# Designing a minibinder against TsaE

The target is tRNA threonylcarbamoyladenosine biosynthesis protein TsaE from Enterococcaceae.

Target sequence: MITLVDTTATERLGKIIGTVAEPSDNLVLTGDLGAGKTTLTKGIALGLGIDQMIKSPTYTIIREYQQGRIPLYHMDVYRIEAGADDLGLDDYFEGDGLSVVEWGQQLGEYMPEDYLELILSKDDQDENLRKVELLAKGIQAEKFQSRILKAWEAE

Starting binder sequence: SEELIRRFIRLYRYLQRLARRLIYVMEYFVGERDGEIVFPSPPGDEEGEDPEEVRERMIESILEEMYEVIEEMREVARRYLASQ

This is the structural model for those sequences.
């Protein structure tokens, strides 16, 4: 559990994630609107060395950013229904970059076996606080989580 | 230089993936899969989105991104030619 005191802290966590990410790391962002997913994703891009504008993938499904240390594959799979296997998702998840997935529960059988989930939530008592739970599924995700926590604590 | 050529190739590959995705969106919302017509449900009843409007937004958004990728490819090509 990580507590983020403001949007600057959320962006800092994102920057750490982008800095320590390795090829084929898969990140699933879970959280309601306003929980900080956009701010976190912008931080991730900064950590990867991407200075392009980060656009919502809501209607493009996947946006790719090739500028940084490794590619960033930003996905919103909310509207994926039949035929998801035609999108070539395994090429992203097992590929050369970091995948950041919103609405991952929509993928069902197409989700990778190995991913790190970040559950972002607002604090009930302080509207500026955000909480992040990290849930690793698989060995690579456990290593990814370890790299993130080590860097976060070292500040 | 070699970095500009690699950047161009990555953009070309991204453009190819966008084109494939555009076809996926068109077939997914209005077309056939395995001989069966597929009409996906709109996202959640509370959102009330018209499937035709969602299809239009997705097509337009993918086409807009393709255009931006092509413009970036032109800039990379321009820089490559200037470096020769």
């Amino acid at each position: 559990m990580i507590t983020l005191v403001d949007t600057t802290a959320t962006e800092r966590l994102g920057k750490i994630i982008g800095t320590v990410a390795e090829p084929s790391d898969n990140l699933v962002l879970t959280g309601d609107l306003g929980a900080g997913k956009t701010t976190l994703t912008k931080g991730i891009a900064l950590g990867l060395g991407i200075d392009q504008m980060i656009k919502s993938p809501t209607y493009t499904i996947i946006r790719e950013y090739q500028q940084g240390r490794i590619p960033l594959y930003h996905m919103d799979v909310y509207r994926i229904e039949a035929g998801a296997d035609d999108l070539g998702l395994d090429d992203y998840f097992e590929g050369d970059g970091l995948s950041v997935v919103e609405w991952g529960q929509q993928l069902g059988e197409y989700m990778p076996e190995d991913y790190l989930e970040l559950i972002l939530s607002k604090d009930d008592q302080d509207e500026n606080l955000r909480k992040v739970e990290l849930l690793a599924k698989g060995i690579q995700a456990e290593k990814f989580q370890s790299r993130i926590l080590k860097a976060w604590e070292a500040e | 230089s070699e970095e500009l050529i690699r950047r161009f190739i990555r953009l070309y590959r991204y453009l190819q993936r966008l084109a494939r995705r555009l076809i996926y969106v068109m077939e997914y919302f209005v077309g056939e899969r395995d001989g069966e017509i597929v009409f996906p449900s709109p996202p959640g009843d509370e959102e009330g989105e018209d499937p035709e409007e969602v299809r239009e937004r997705m097509i337009e958004s993918i086409l807009e991104e393709m255009y931006e990728v092509i413009e970036e490819m032109r800039e990379v090509a321009r820089r490559y030619l200037a470096s020769q």

All structures and effects described here are computed predictions, not measurements.

## p.Arg20Leu, p.Tyr28Asn and p.Glu65Gln

In binder helix 1, Arg20 hydrogen-bonds to the backbone of target Asp86, and Tyr28 grazes target Ala82. In helix 2, Glu65 forms a salt bridge with target Arg63.

Predicted binding is essentially unchanged, so the starting design stays. Leu20 and Asn28 make no lasting contact, while Gln65 hydrogen-bonds to target Arg63, suggesting that a neutral polar partner can suffice there.

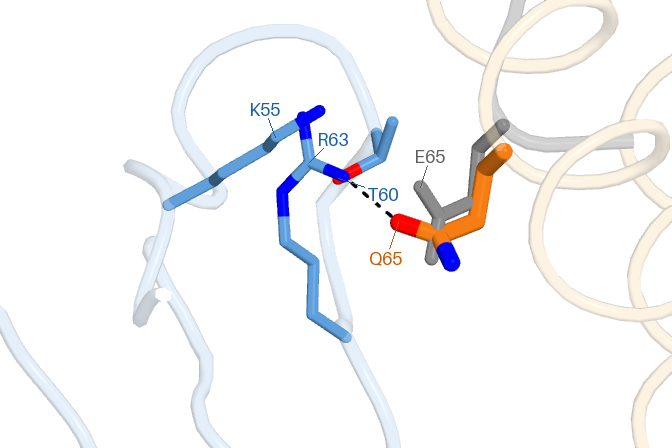
The p.Glu65Gln site (old side chain gray, new orange) with target Lys55, Thr60 and Arg63 (blue). The close-ups each come from a single predicted structure, whose polar contacts are dashed; the description keeps to bonds found in a majority of the models.

## p.Arg17Met, p.Val54Ile and p.Glu65Phe

Binder Arg17, in helix 1, pairs with target Glu64 and both packs against and hydrogen-bonds to target Tyr92. In helix 2, Val54 and Glu65 meet target Arg79 and Arg63, respectively.

The mutant scores far below the starting design and has no reliable binding pose. Replacing two salt-bridging residues with hydrophobic ones probably leaves target charges without partners.

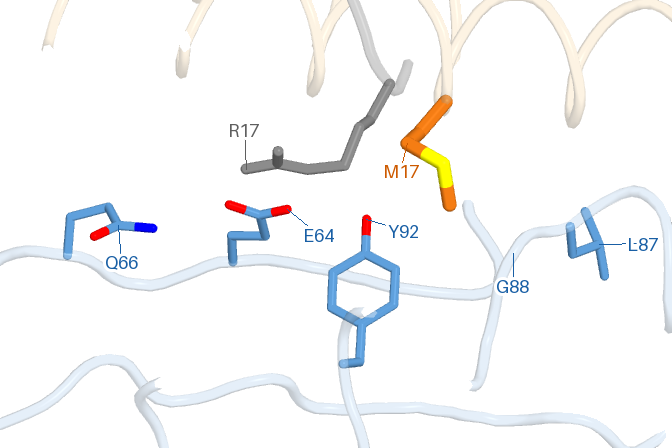
The p.Arg17Met site with target Glu64 and Tyr92.

## p.Tyr14Leu, p.Tyr24Asn and p.Glu65His

In binder helix 1, Tyr14 lies against target Glu64 and hydrogen-bonds to its backbone. Tyr24 covers target Ile61, Gly83 and Leu87 and bonds to the Ala82 backbone. Binder Glu65 pairs with target Arg63.

Predicted affinity decreases sharply, and no dependable complex emerges. Losing both tyrosine rings plausibly removes important packing, though histidine may also contribute.

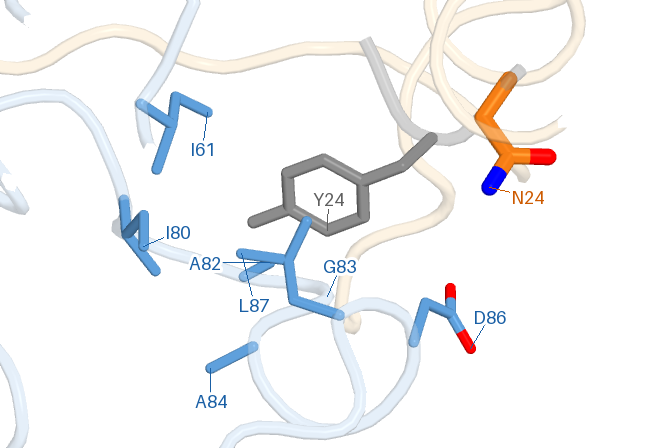
The p.Tyr24Asn site with target Ile61, Ala82, Gly83 and Leu87.

## p.Arg17Ile and p.Arg20Tyr

These helix 1 arginines supply polar contacts: Arg17 to target Glu64 and Tyr92, and Arg20 to the target's Asp86 backbone.

Predicted binding is greatly reduced, leaving the binder's placement uncertain. Since an earlier mutant tolerates leucine at position 20, the likelier cause is isoleucine's inability to pair with target Glu64.

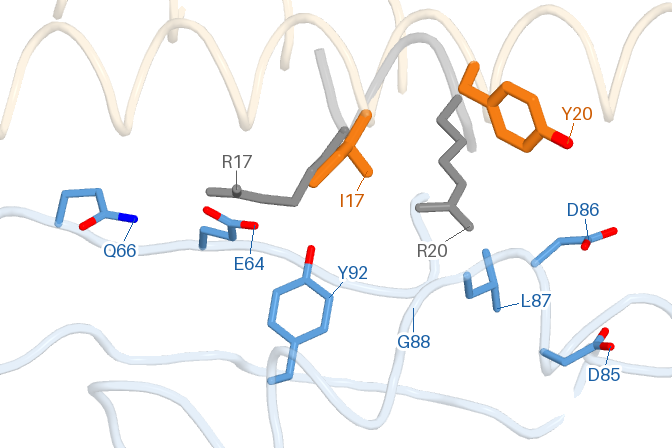
The p.Arg17Ile and p.Arg20Tyr sites with target Glu64, Asp86 and Tyr92.

## p.Arg17Ile, p.Arg57Gly and p.Ile62Val

Binder Arg17 engages target Glu64 and Tyr92. In helix 2, Arg57 packs against and hydrogen-bonds to target Tyr59, while Ile62 touches target Thr60.

These substitutions are predicted to destabilize the complex severely, and no new contacts can be trusted. Arg17 loss is again suspect, although flexible glycine may also weaken helix 2.

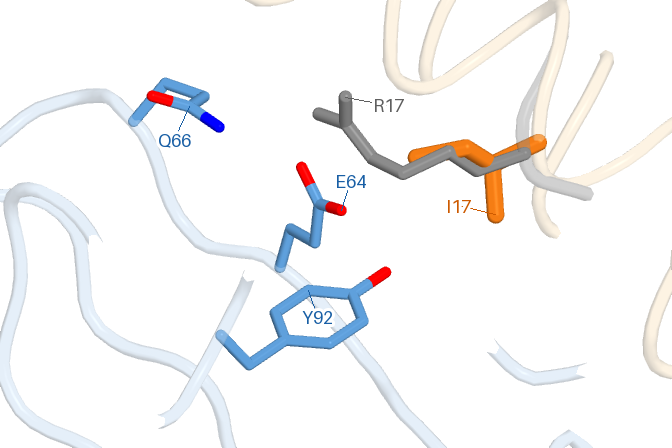
The p.Arg17Ile site with target Glu64, Gln66 and Tyr92.

## p.Tyr24Ile, p.Val54Thr and p.Glu65Tyr

Binder Tyr24 covers the patch around target Ile61 and Leu87. Binder Val54 touches target Arg79, and Glu65 pairs with target Arg63.

This mutant scores far below the starting design. Ile24 packs only against target Asp86, and Thr54 brushes target Tyr59. Tyr65 trades its salt bridge for packing against target Thr60 and Arg63 and a bond to the Glu64 backbone. Binder Arg21 and Met58 both lose target Ile61, so the new contacts may not compensate for uncovering that hydrophobic residue.

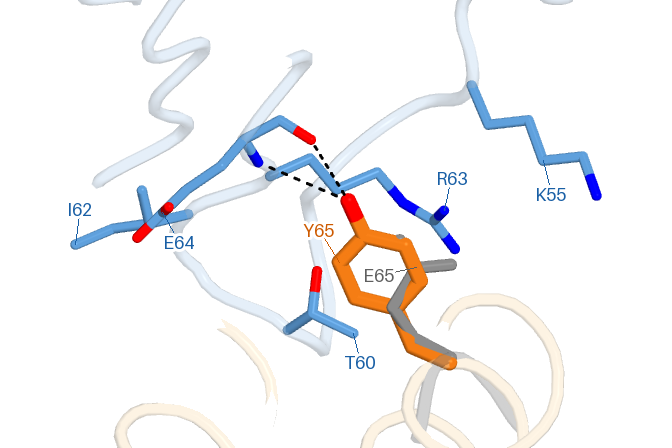
The p.Glu65Tyr site with target Thr60, Arg63 and Glu64.

## p.Tyr28Val, p.Glu49Gln and p.Met58Pro

Binder Tyr28 skims target Ala82, loop residue Glu49 pairs with target Arg79, and Met58 in helix 2 rests on target Tyr59 and Ile61.

The combination is predicted to diminish binding greatly, with no convincing pose. Proline lacks the backbone hydrogen a helix needs and may distort helix 2, while glutamine gives up a salt bridge.

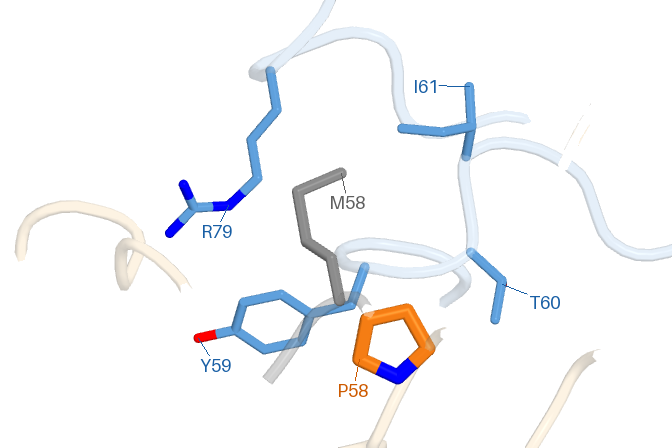
The p.Met58Pro site with target Tyr59 and Ile61.

## p.Tyr14Gln and p.Arg17Leu

Binder Tyr14 and Arg17 sit about one helical turn apart and converge on target Glu64, engaging its backbone and its charge, respectively.

Predicted affinity decreases steeply, and the binder cannot be placed reliably. Leucine cannot replace the salt bridge, and glutamine probably packs less well than a ring.

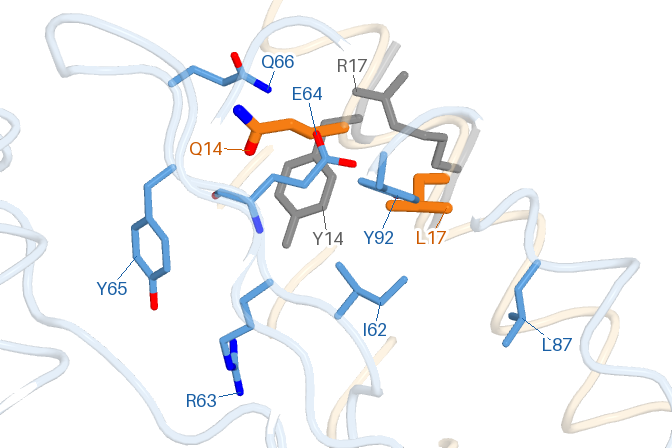
The p.Tyr14Gln and p.Arg17Leu mutant overlaid on the earlier pose, with target Glu64 and Tyr92.

## p.Glu47Asp and p.Glu72Pro

Binder Glu47 lies in the loop with no persistent target contact. Glu72, in helix 2, only grazes target Gln52.

Predicted binding is reduced. Neither new residue holds a contact, and binder Arg10 loses its salt bridge to target Asp96. Local contacts explain little here, but proline may disturb the helix supporting the interface.

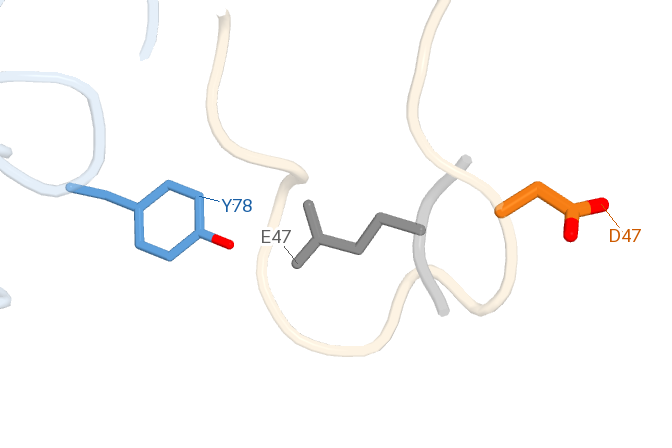
The p.Glu47Asp site with target Tyr78.

## p.Arg10Leu, p.Tyr24Phe and p.Val54Ile

Binder Arg10, in helix 1, hydrogen-bonds to target Gln66 and pairs with target Asp96. Tyr24 combines packing with a bond to the target's Ala82 backbone, and Val54 touches target Arg79.

The mutant scores about level with the starting design and is not kept. Leu10 packs against target Gln66, Phe24 against target Gly83, Asp86 and Leu87, and Ile54 against target Tyr59 and Arg79. The ring at position 24 apparently matters more than its hydroxyl, and the Arg10 salt bridge seems dispensable.

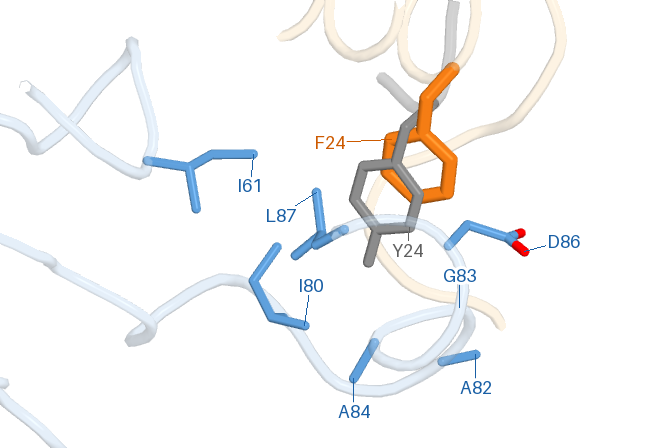
The p.Tyr24Phe site with target Gly83, Asp86 and Leu87.

## p.Arg57Tyr and p.Glu68Asp

In binder helix 2, Arg57 lies against target Tyr59 and hydrogen-bonds to it, while Glu68 pairs with target Lys55.

Predicted affinity hardly moves, and the starting design remains the best design so far. Tyr57 retains the packing and Asp68 the salt bridge, which may be all these positions need.

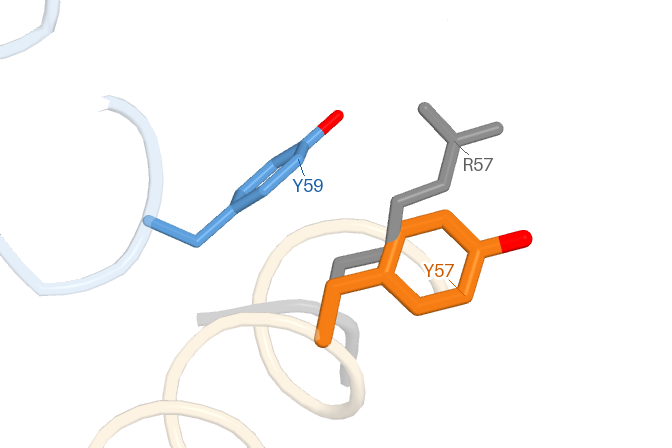
The p.Arg57Tyr site with target Tyr59.

## p.Arg17Glu and p.Arg21His

Binder Arg17 pairs with target Glu64. One turn along, Arg21 packs against target Ile61 and Ile62 and hydrogen-bonds to target Tyr92 and the Thr60 and Ile62 backbones.

Predicted binding is drastically reduced, without a credible pose. Glu17 would probably repel target Glu64, while histidine lacks arginine's reach and multiple hydrogen-bond donors.

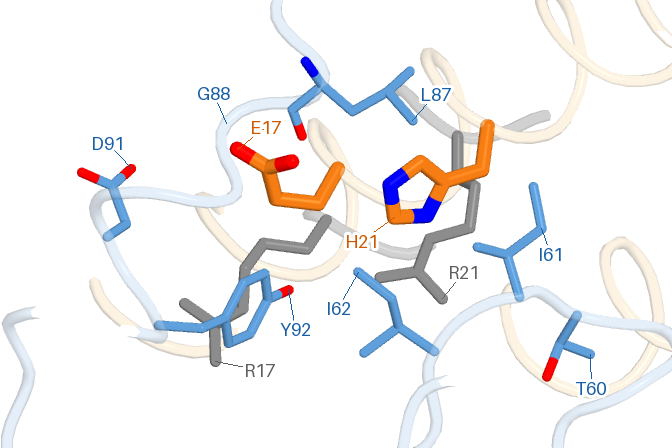
The p.Arg17Glu and p.Arg21His sites with target Thr60, Ile62 and Tyr92.

## p.Ile37Asn and p.Ile62Tyr

Binder Ile37 sits in the loop without a lasting target contact. Binder Ile62, in helix 2, rests against target Thr60.

The pair is predicted to boost binding and becomes the best design so far. Asn37 remains unengaged, while Tyr62 keeps the packing and adds a hydrogen bond to the target's Thr60 backbone. That bond may explain the gain, although the substitutions are not tested separately and binder Arg21 loses its bonds to the target backbone.

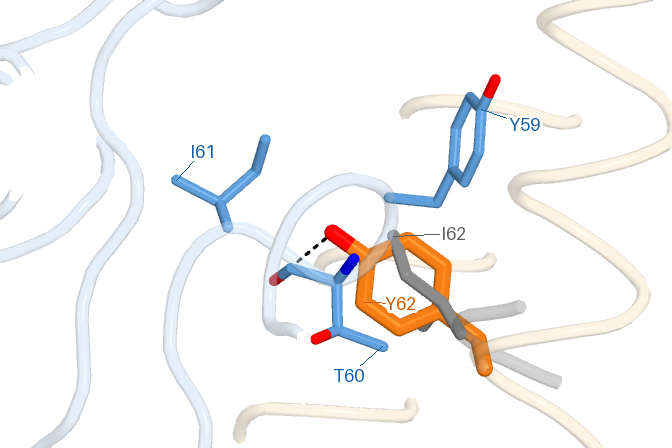
The p.Ile62Tyr site with target Tyr59, Thr60 and Ile61.

## p.Tyr14Glu, p.Val38Trp and p.Ser41Asp

In the updated binder, Tyr14 packs against target Arg63 and Glu64 and bonds to the latter's backbone. Loop residues Val38 and Ser41 brush target Arg79.

The mutant scores far below the best design so far. The binder shifts, with Trp38 grazing target Glu81 and Asp41 making a backbone hydrogen bond with target Tyr78. Glu14 sits close to target Glu64, making charge repulsion a likely contributor.

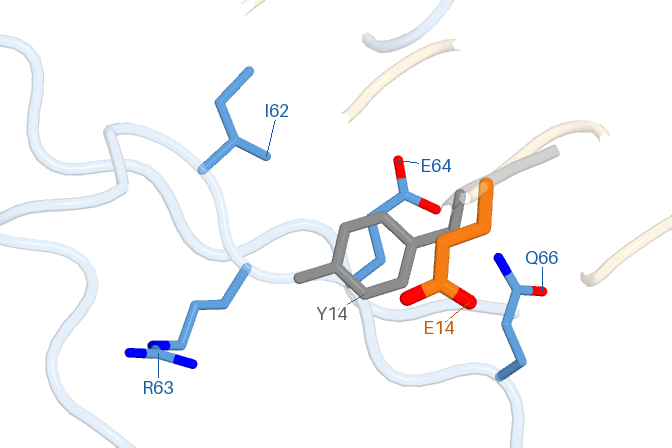
The p.Tyr14Glu site with target Arg63 and Glu64.

## p.Arg17Ala and p.Glu65Trp

Binder Arg17 engages target Glu64 and Tyr92, and Glu65 now pairs with both target Lys55 and Arg63.

Predicted affinity decreases greatly, and the binding arrangement is unresolved. Neither replacement is charged, so both helices probably lose an electrostatic anchor.

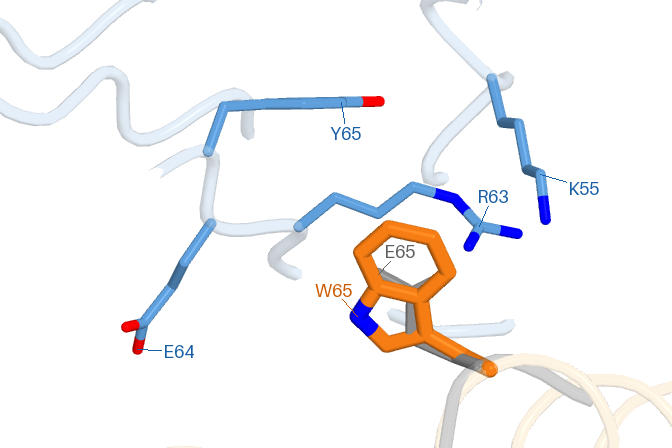
The p.Glu65Trp site overlaid on the earlier pose, with target Lys55 and Arg63.

## p.Arg7Tyr, p.Val38Pro and p.Pro40Ile

Binder Arg7, in helix 1, lies against target Gln66 and Gln67. In the loop, Val38 skims target Arg79 and Pro40 packs against it.

These substitutions are predicted to stabilize the complex, and all are kept. Tyr7 preserves the packing and adds a hydrogen bond to target Gln52. Pro38 touches the target only lightly, and Ile40 has no steady partner. Binder Arg21 regains its backbone bonds and Tyr24 bonds to the target's Gly83 backbone, though Arg17 loses its bond to target Tyr92. Either the tyrosine or a reshaped loop could account for the gain.

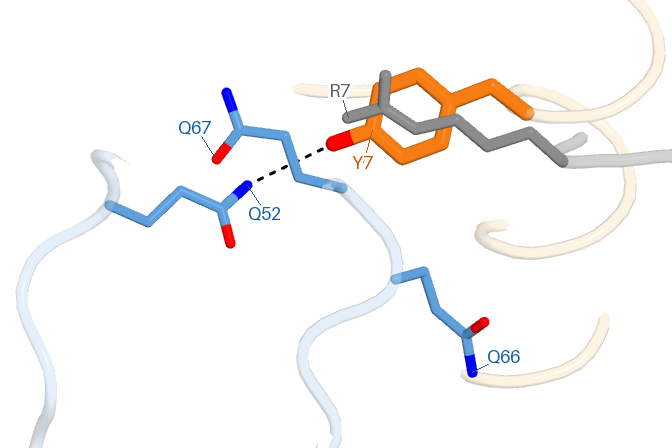
The p.Arg7Tyr site with target Gln52, Gln66 and Gln67.

## What the predictions favor

The overall best design carries p.Arg7Tyr, p.Ile37Asn, p.Val38Pro, p.Pro40Ile and p.Ile62Tyr, and scores far above the start in predicted binding.

Final sequence: SEELIRYFIRLYRYLQRLARRLIYVMEYFVGERDGENPFISPPGDEEGEDPEEVRERMIESYLEEMYEVIEEMREVARRYLASQ

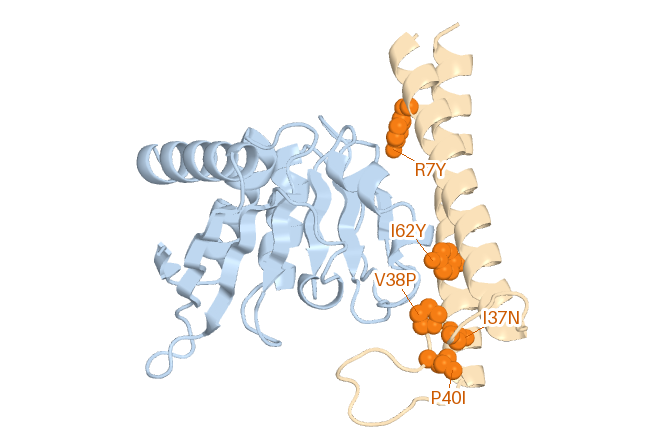
The final complex, with the target pale blue, the binder pale orange and substituted side chains as orange spheres.

On binder helix 1, the predictions favor Arg17 opposite target Glu64, Arg21 reaching the target backbone, and aromatic rings at positions 14 and 24. Every mutant lacking Arg17 fares much worse, although each also carries other substitutions. Tyrosines at binder positions 7 and 62, which combine packing with a hydrogen bond, accompany the gains.

On helix 2, the favored pattern is packing from positions 57 and 58 against target Tyr59, with acidic residues at 64, 65 and 68 facing target Lys55 and Arg63. Glutamine appears tolerable at 65. In the final loop, Phe39 covers target Ile61 and Ile80, while Arg33 and Glu49 pair with target Asp86 and Arg79, respectively.

The predictions argue against negative charge near target Glu64, proline within helix 2 and, in the combinations tried, ring side chains at binder position 65.